Minibinder substitutions against the N-terminal domain of the RsbT co-antagonist protein RsbRD

The binder, a helical minibinder of 94 residues, covered a mostly helical surface on the N-terminal domain of RsbRD, a bacterial RsbT co-antagonist protein. That surface ran from a methionine-bearing helix, past a loop carrying a phenylalanine, to neighbouring helices with both hydrophobic and charged side chains. All structures and binding outcomes here were computational estimates, and none was measured.

Target sequence: MLMMLQDLLRKNKTAILEKWFHFILETYPANTATMMRKDKNQFTNPVGSTISREIEVLFKNLCEGSQDETCQASLDSILKIRSVQDFSPSKAVEFIFLLKRAIGETLKDEICKGSVVDDWLKFQSKIDDLALQTFDIYMDCREKICEIRVNQARAEKEMALRMMERMNPSKEKRLKEED

Starting binder sequence: KKKKKDKKKKKIQEIIKDFIEFLSEFAKEKKKKKKKKKKGDDDDDEDDDEQIVFALEQYGEIIIWELYDGDEKSFPFIKIVLIVLEILLKELKK

The predicted pose of the binder on its target:
């Protein structure tokens, strides 16, 4: 029985997303990866919960060929987190390519039989296009981080200046107290 | 279709709720460990501190974006939360 790749992706969605999530967690230090994998509680593991939720949205959009804006929002959520974590630029964005491994391992038999190879090559091109979009969004996040840090430095300078003004009360009030 | 202002307010409230829930669970776990320490069970302190540092770092990574995407009325509160997070992380990493 011949099945289209799109049907296989939908049938195996849960297994693919579980593998993809675990591969993403392996980009973290071993202790962090263990904690993020074990803890299903969104209140004690909000980053893991965010990654898990958003990769499902990305996968659905890749499979259905739907809205670029939905993918952009999901990528933005993940990359805001990864851009402030201790990653090189390439490590911060590599999670997109890990989807290729997750699908390749889950659908190994169907790919090896050759029945879906042409569709698989086209789907990998979709993943590559998403990775280019991911790079653009990552760079936007890094620019915003720099802006936040500049604004923080300005606010601290302004607060220090205000404190200096409060420590120097008016001469008229001081003269009154001496009298 | 919901307005951007309502979506931003809902997001900020959700993040604050999750952070308060985390602090509540943290306080409960410290009380339980204090009782266990009185009974002579002392193996869990290092793992607890590591887990708490892990969770606090995650909230810092999420909350910092409210300084960019959030309502300007919330900025003083968000800055206080980030300062508290920094102080807690320094204390726990000693």
């Amino acid at each position: 029985m011949l099945m289209m790749l799109q049907d296989l992706l939908r049938k195996n969605k849960t297994a693919i997303l579980e593998k993809w999530f675990h591969f993403i967690l392996e980009t973290y230090p071993a202790n962090t990866a263990t904690m993020m994998r074990k803890d299903k509680n969104q209140f004690t593991n909000p980053v893991g919960s965010t990654i898990s939720r958003e990769i499902e949205v990305l996968f659905k959009n890749l499979c259905e060929g739907s809205q670029d804006e939905t993918c952009q929002a999901s990528l933005d959520s993940i990359l805001k987190i990864r851009s402030v974590q201790d990653f090189s630029p390439s490590k911060a964005v590599e999670f997109i390519f890990l989807l290729k491994r997750a699908i390749g391992e889950t659908l190994k038999d169907e790919i090896c039989k050759g029945s879906v190879v042409d569709d698989w090559l086209k789907f990998q091109s979709k993943i590559d296009d998403l990775a280019l979009q991911t790079f653009d969004i990552y760079m936007d996040c890094r620019e915003k981080i720099c802006e936040i840090r500049v604004n923080q430095a300005r606010a601290e300078k302004e607060m220090a200046l205000r404190m200096m003004e409060r420590m120097n009360p008016s001469k008229e009030k001081r003269l009154k107290e001496e009298d | 279709k919901k307005k951007k202002k309502d979506k931003k307010k809902k997001k900020i409230q959700e993040i604050i709720k999750d952070f308060i829930e985390f602090l509540s669970e943290f306080a409960k776990e410290k009380k339980k460990k204090k009782k266990k320490k009185k009974k002579g069970d002392d193996d869990d302190d290092e793992d607890d501190d590591e887990q708490i540092v892990f969770a606090l770092e995650q909230y810092g990574e999420i909350i910092i974006w409210e300084l960019y995407d959030g309502d300007e009325k919330s900025f003083p509160f968000i800055k206080i939360v980030l300062i508290v997070l920094e102080i807690l992380l320094k204390e726990l990493k000693k």

Every substitution was made in the binder. Each mutant was built from and compared with the parent, meaning the best design up to that point.

Binding with isoleucine 64 to methionine was predicted to worsen. Ile64, on the binder's second helix, had only grazed the target's Val84 and Ile148, yet the mutant could not be placed on the target with confidence. Such light contacts did not explain the loss, and the starting design went on as parent.

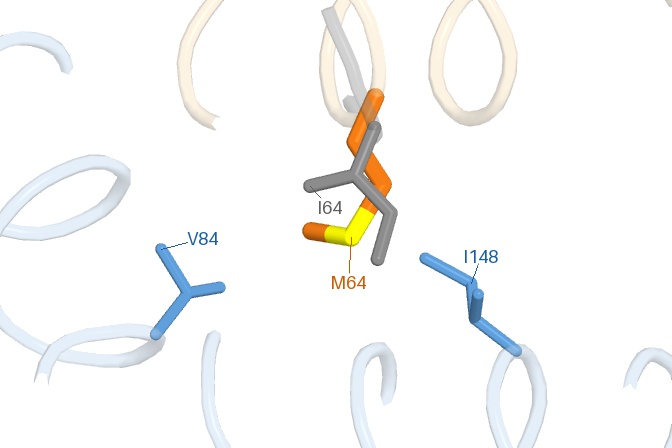
Isoleucine 64 to methionine beside target Val84 and Ile148, with the old side chain gray, the new one orange and target residues blue. The close-ups each come from a single predicted structure, whose polar contacts are dashed; the text goes by what most predictions agree on, which may be fewer bonds.

Phenylalanine 54 to lysine probably meant a loss in affinity, going by the model. Phe54, also on the second helix, had lain against the target's Thr32, Met35 and Met36, and the mutant had no reliable pose. An aromatic ring suits a methionine-rich patch, and this parent may have depended on that packing.

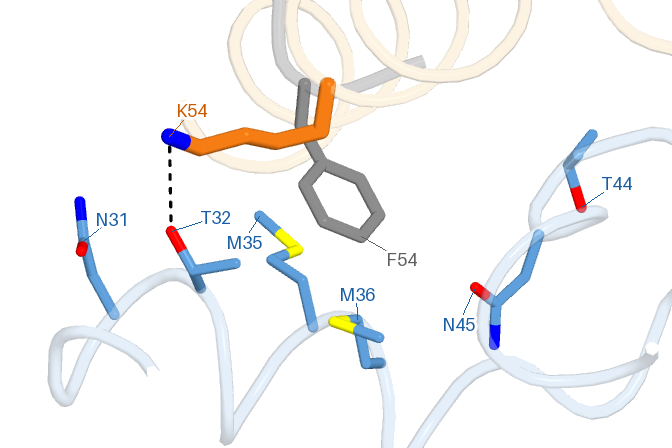
Phenylalanine 54 to lysine near target Thr32, Met35 and Met36.

Glutamate 21 to methionine, glutamate 50 to methionine, glutamate 61 to glutamine and tyrosine 68 to arginine together weakened predicted binding greatly. In the parent, Glu21 had touched target Phe43, Glu50 target Met35 and Tyr68 target Lys144, while Glu61 had hydrogen-bonded to target Gln85. No dependable complex emerged, so the loss could not be traced to any one substitution.

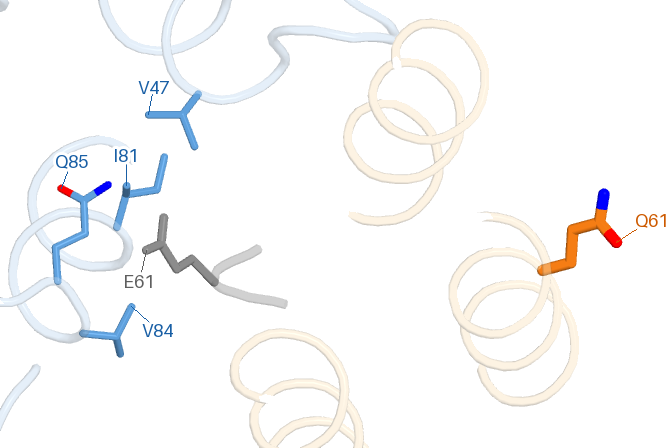
Glutamate 61 to glutamine, overlaid on the parent's pose, near target Val84 and Gln85.

Against the target, tryptophan 65 to alanine made for a better predicted binder. The tryptophan, on the second helix, had hydrogen-bonded to the backbone of target Lys80 and leaned on that residue and on Val84, Cys141, Lys144 and Ile145. Alanine touched just Lys80 and Ile81, but its neighbours shifted: binder Glu66 gained a salt bridge to Lys80, and binder Ile64 and Tyr68 settled against Val84. Despite its contacts, the bulky ring may have kept the helix from seating closely. This mutant became the parent.

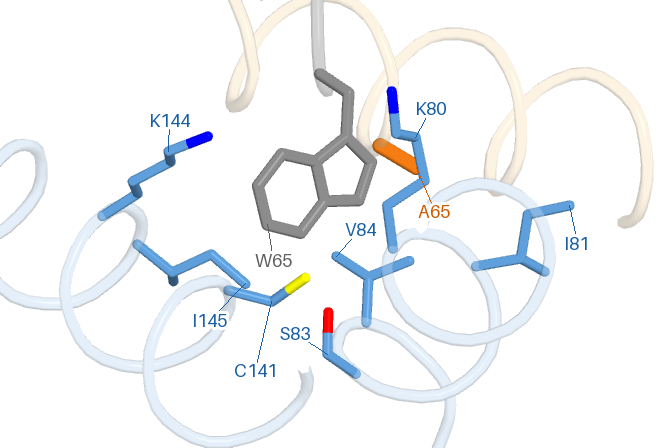
Tryptophan 65 to alanine among target Lys80, Ile81, Val84, Cys141, Lys144 and Ile145.

Predicted binding after glutamate 50 to arginine, glutamine 58 to threonine, glutamate 66 to proline and lysine 79 to arginine deteriorated sharply, and no trustworthy pose was found. Gln58 had hydrogen-bonded to the target's Asn45 and the backbone of Val47, a reach that threonine would struggle to match. Proline could not keep the salt bridge from Glu66 to target Lys80 and tends to disrupt helices. Either was a plausible cause, though neither was tested alone.

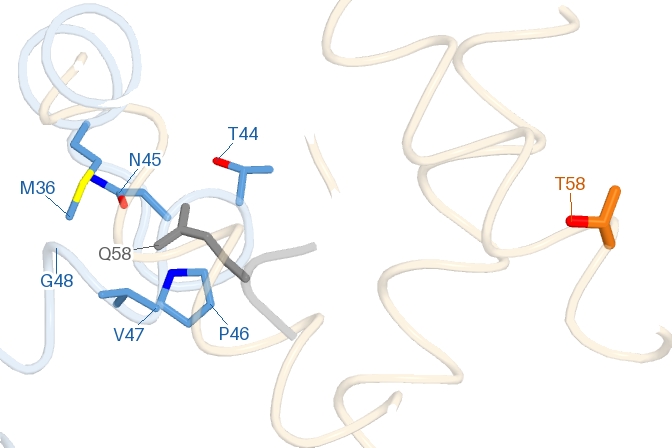
Glutamine 58 to threonine, overlaid on the parent's pose, near target Asn45, Pro46 and Val47.

With phenylalanine 54 to histidine, alanine 55 to glutamate, tyrosine 59 to lysine and tyrosine 68 to asparagine, modelled binding became much worse. Tyr59 had hydrogen-bonded to the backbone of target Phe43 and rested on Phe43 and Pro46. Phe54 had covered the target's methionines, Ala55 its Thr44, and Tyr68 its Val84, Ile145 and Ile148. The mutant could not be confidently positioned, perhaps because so much of the contact face became more polar at once.

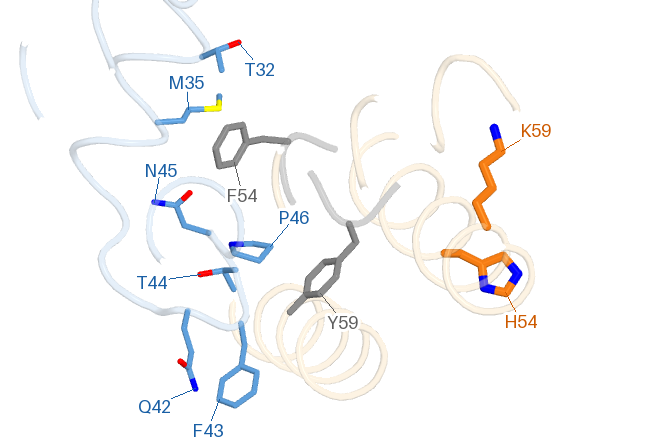
Phenylalanine 54 to histidine and tyrosine 59 to lysine, overlaid on the parent's pose, near target Met35, Phe43 and Pro46.

Leucine 67 to methionine read as a probable gain in predicted affinity. Leu67, on the second helix, had made no lasting contact with the target, and the longer methionine just brushed its Ile148. Extra hydrophobic reach may have helped, but so faint a contact hardly accounted for the gain. The substitution was carried forward.

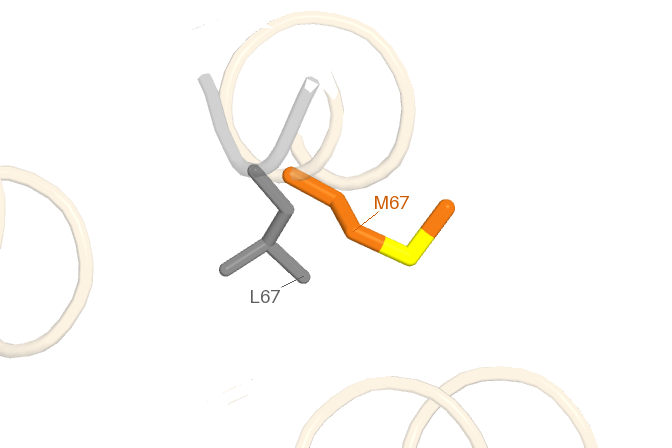
Leucine 67 to methionine, with no target residue close enough to be drawn.

Phenylalanine 54 to methionine, isoleucine 62 to methionine, glutamate 66 to leucine and phenylalanine 75 to leucine jointly weakened computed binding. Met54 kept the target's Met35 and Met36 but lost Asn45, and Met62 met the same target residues as isoleucine had. Leu66 gave up the salt bridge to target Lys80, and Leu75, on the third helix, no longer reached target Ile148. New packing by binder Met67 and Tyr68 apparently did not make up for these losses.

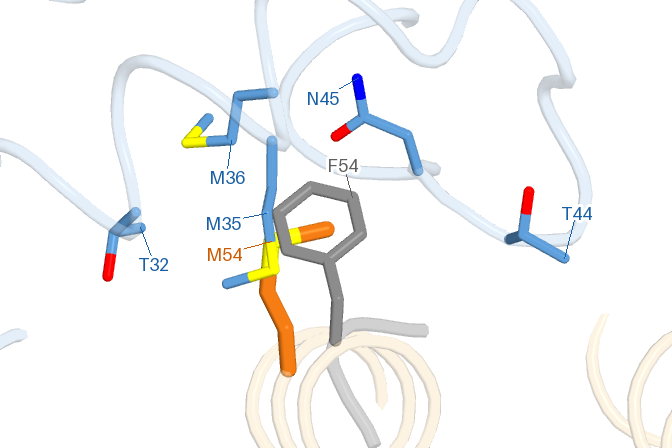
Phenylalanine 54 to methionine near target Met35, Met36 and Asn45.

Glutamate 61 to alanine made for a worse binder in the prediction. Glu61 had packed against and hydrogen-bonded to Gln85, in a loop of the target, whereas alanine only skimmed Ile81, Val84 and Gln85. As this was the sole substitution, the lost hydrogen bond and packing were the likeliest cause.

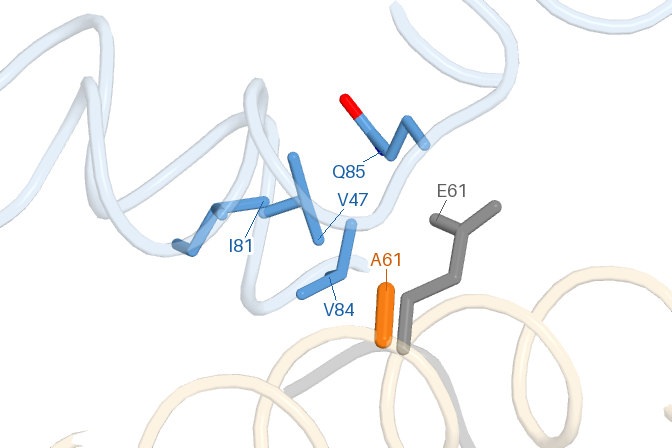
Glutamate 61 to alanine near target Ile81, Val84 and Gln85.

Computed binding after lysine 79 to phenylalanine deteriorated. Lys79, on the third helix, had made glancing contact with the target's Gln152, and phenylalanine made no consistent contact at all. That small change at the rim of the interface offered little explanation.

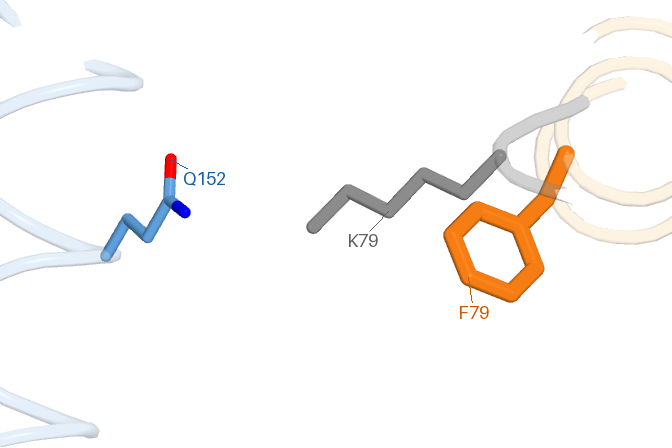
Lysine 79 to phenylalanine near target Gln152.

Binding with aspartate 18 to asparagine, phenylalanine 54 to lysine, alanine 55 to valine and isoleucine 62 to valine was predicted to hold about level, and the parent was retained. Asn18 stayed on target Phe43 and Val55 on target Thr44, while the shorter Val62 kept target Ile81 but lost Pro46 and Val47. Lys54 lay along the target's Asn31, Thr32 and Met35. The cost it had carried alone in the starting design was not apparent here, so the need for a ring at 54 seemed to depend on the rest of the binder.

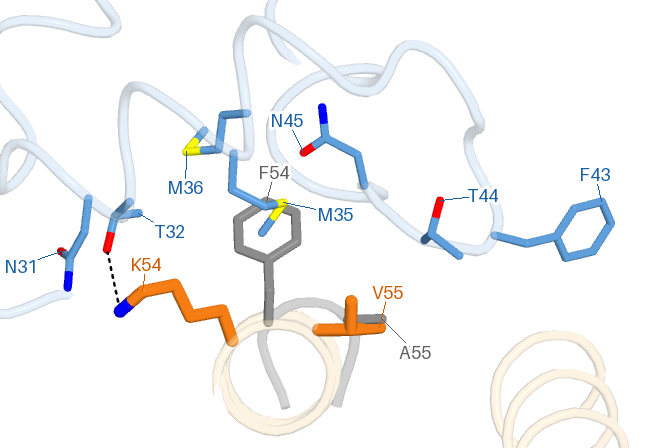
Phenylalanine 54 to lysine and alanine 55 to valine near target Asn31, Thr32, Met35 and Thr44.

For phenylalanine 22 to alanine, glutamine 51 to histidine, isoleucine 62 to methionine and lysine 79 to phenylalanine, the model pointed to a likely gain in affinity. On the first helix, position 22 moved from target Thr44 to Phe43, binder Phe26 took up Thr44, and binder Glu25 gained a hydrogen bond to target Asn41. His51 lacked the glutamine's hydrogen bond to target Asp39, Met62 kept the contacts with target Pro46, Val47 and Ile81, and Phe79 made none steadily. The smaller residue at 22 may have let the helix settle onto the target's loop, but no mutant isolated it. All four passed into the new parent, including Phe79, which had been unfavorable alone.

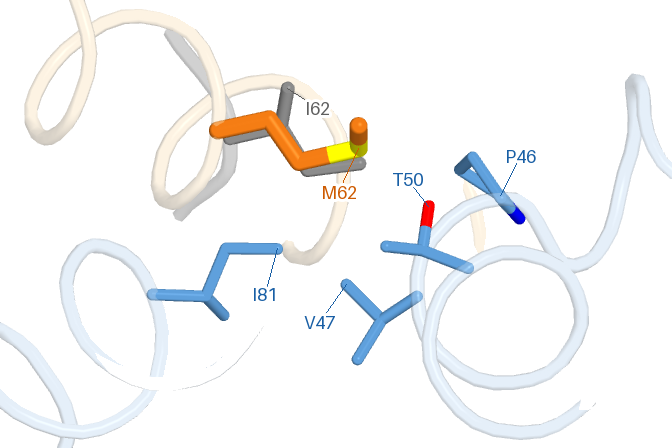
Isoleucine 62 to methionine near target Pro46, Val47 and Ile81.

Glutamate 25 to glutamine with aspartate 69 to isoleucine weakened modelled binding severely. Asp69, on the second helix, had formed salt bridges with the target's Lys80 and Lys144. Isoleucine packed on Lys80, Cys141 and Ile145 but could not pair with either charge. Gln25 lost the hydrogen bond to target Asn41, and binder Asp18, Glu21 and Phe26 came away from the same loop. The missing salt bridges were a reasonable suspect, although the two effects could not be separated.

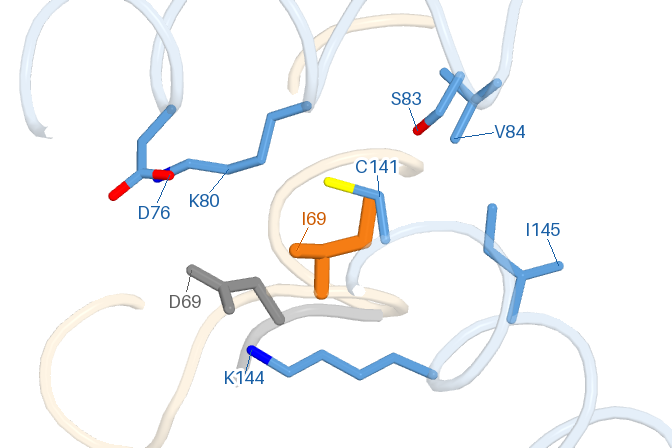
Aspartate 69 to isoleucine near target Lys80, Cys141, Lys144 and Ile145.

Against the target, glutamate 25 to isoleucine with tyrosine 68 to isoleucine was predicted to give a better binder. Ile25 traded the hydrogen bond to target Asn41 for packing on Phe43 and Thr44, which suggested that the bond was dispensable. Tyr68 had rested on the target's Val84, Ile145 and Ile148, whereas Ile68 sat against Lys80, Cys141, Lys144 and Ile145, and binder Met67 and Phe75 now packed on Ile148. Both isoleucines offered nonpolar surface to a ring or to the carbon chains of lysines, and the pair was carried forward with the credit undivided.

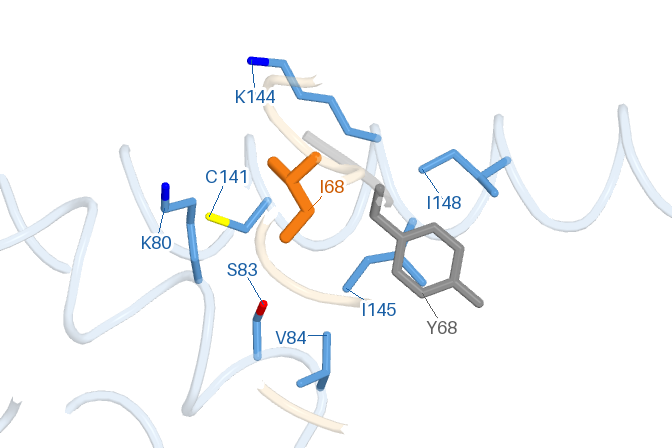
Tyrosine 68 to isoleucine among target Lys80, Val84, Cys141, Lys144, Ile145 and Ile148.

Predicted binding after aspartate 18 to tryptophan remained comparable. Asp18, on the first helix, had touched the target's Phe43, and tryptophan reached Pro46 as well. The added contact brought no evident benefit, and the parent kept its aspartate.

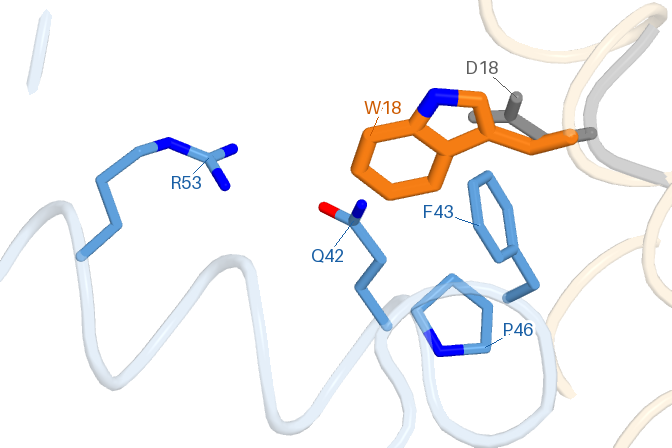
Aspartate 18 to tryptophan near target Phe43 and Pro46.

Binding with glutamate 50 to leucine held steady in the model. Glu50 had lain against the target's Met35, but leucine found no stable contact. Binder His51 picked up Met35, while binder Phe54 shifted toward target Asn31 and off Met36 and Asn45. These exchanges seemed to balance, and leucine was not adopted.

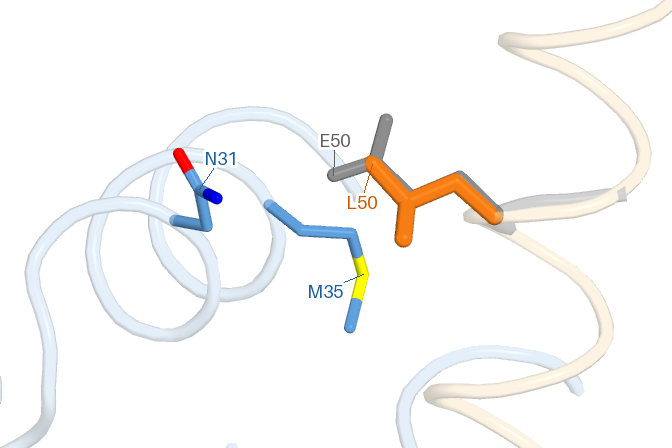
Glutamate 50 to leucine near target Asn31 and Met35.

Isoleucine 68 to valine probably made no real difference to predicted affinity. The shorter side chain lost the target's Lys80 but still met Cys141, Lys144 and Ile145, which was apparently enough. The parent kept Ile68.

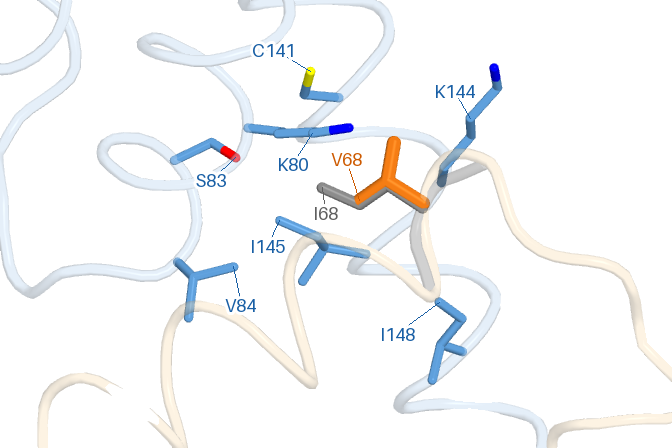
Isoleucine 68 to valine near target Lys80, Cys141, Lys144 and Ile145.

Isoleucine 68 to lysine left computed binding essentially unchanged and was not taken up. Lysine kept contact with the target's Lys80, Cys141 and Lys144, lost Ile145 and gained a salt bridge to Asp76. Its charge also sat near target Lys144, binder Asp69 drew close to target Asp76, and binder His51 lost a hydrogen bond to target Asp39. Attraction and repulsion may have roughly cancelled.

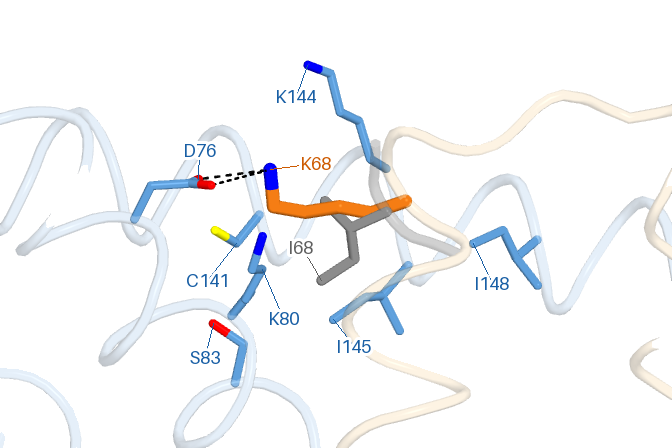
Isoleucine 68 to lysine near target Asp76, Lys80, Cys141 and Lys144.

The best design overall was the mutant that introduced Ile25 and Ile68, and it also carried Ala22, His51, Met62, Ala65, Met67 and Phe79. It was predicted to bind far better than the starting design, with a confidently modelled interface.

Final binder sequence: KKKKKDKKKKKIQEIIKDFIEALSIFAKEKKKKKKKKKKGDDDDDEDDDEHIVFALEQYGEMIIAEMIDGDEKSFPFIFIVLIVLEILLKELKK

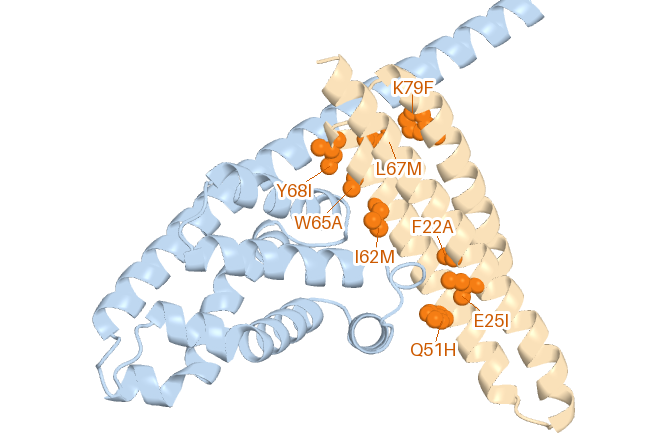
The whole final complex, with the target pale blue, the binder pale orange and side chains that differ from the start as orange spheres.

The predictions favored a binder whose second helix carried most of the interface. Facing the target's Lys80 and Ile81, they preferred alanine to tryptophan at binder position 65, with acidic residues nearby: Glu66 paired with Lys80, and Asp69 with Lys80 and Lys144. Glu61 supplied a useful hydrogen bond to target Gln85. Binder position 68 accepted isoleucine, valine or lysine against target Cys141 and Lys144, while methionine was preferred to leucine at 67 and joined Phe75 on target Ile148.

Around the target's Phe43 loop, the favored design placed small Ala22 and hydrophobic Ile25 and Phe26 from the first helix, with Gln58 and Tyr59 hydrogen-bonding to the target's backbone and Met62 covering its Pro46 and Val47. Phenylalanine was the safest choice at binder position 54, over the target's methionines, though lysine was tolerated in one combination. More hydrophobic residues at 18 or 50 gained nothing. The predictions argued against alanine at 61 and, in the starting design, methionine at 64. They also cautioned against replacing Gln58, Tyr59, Glu66 or Asp69, although that evidence came only from mutants with several substitutions.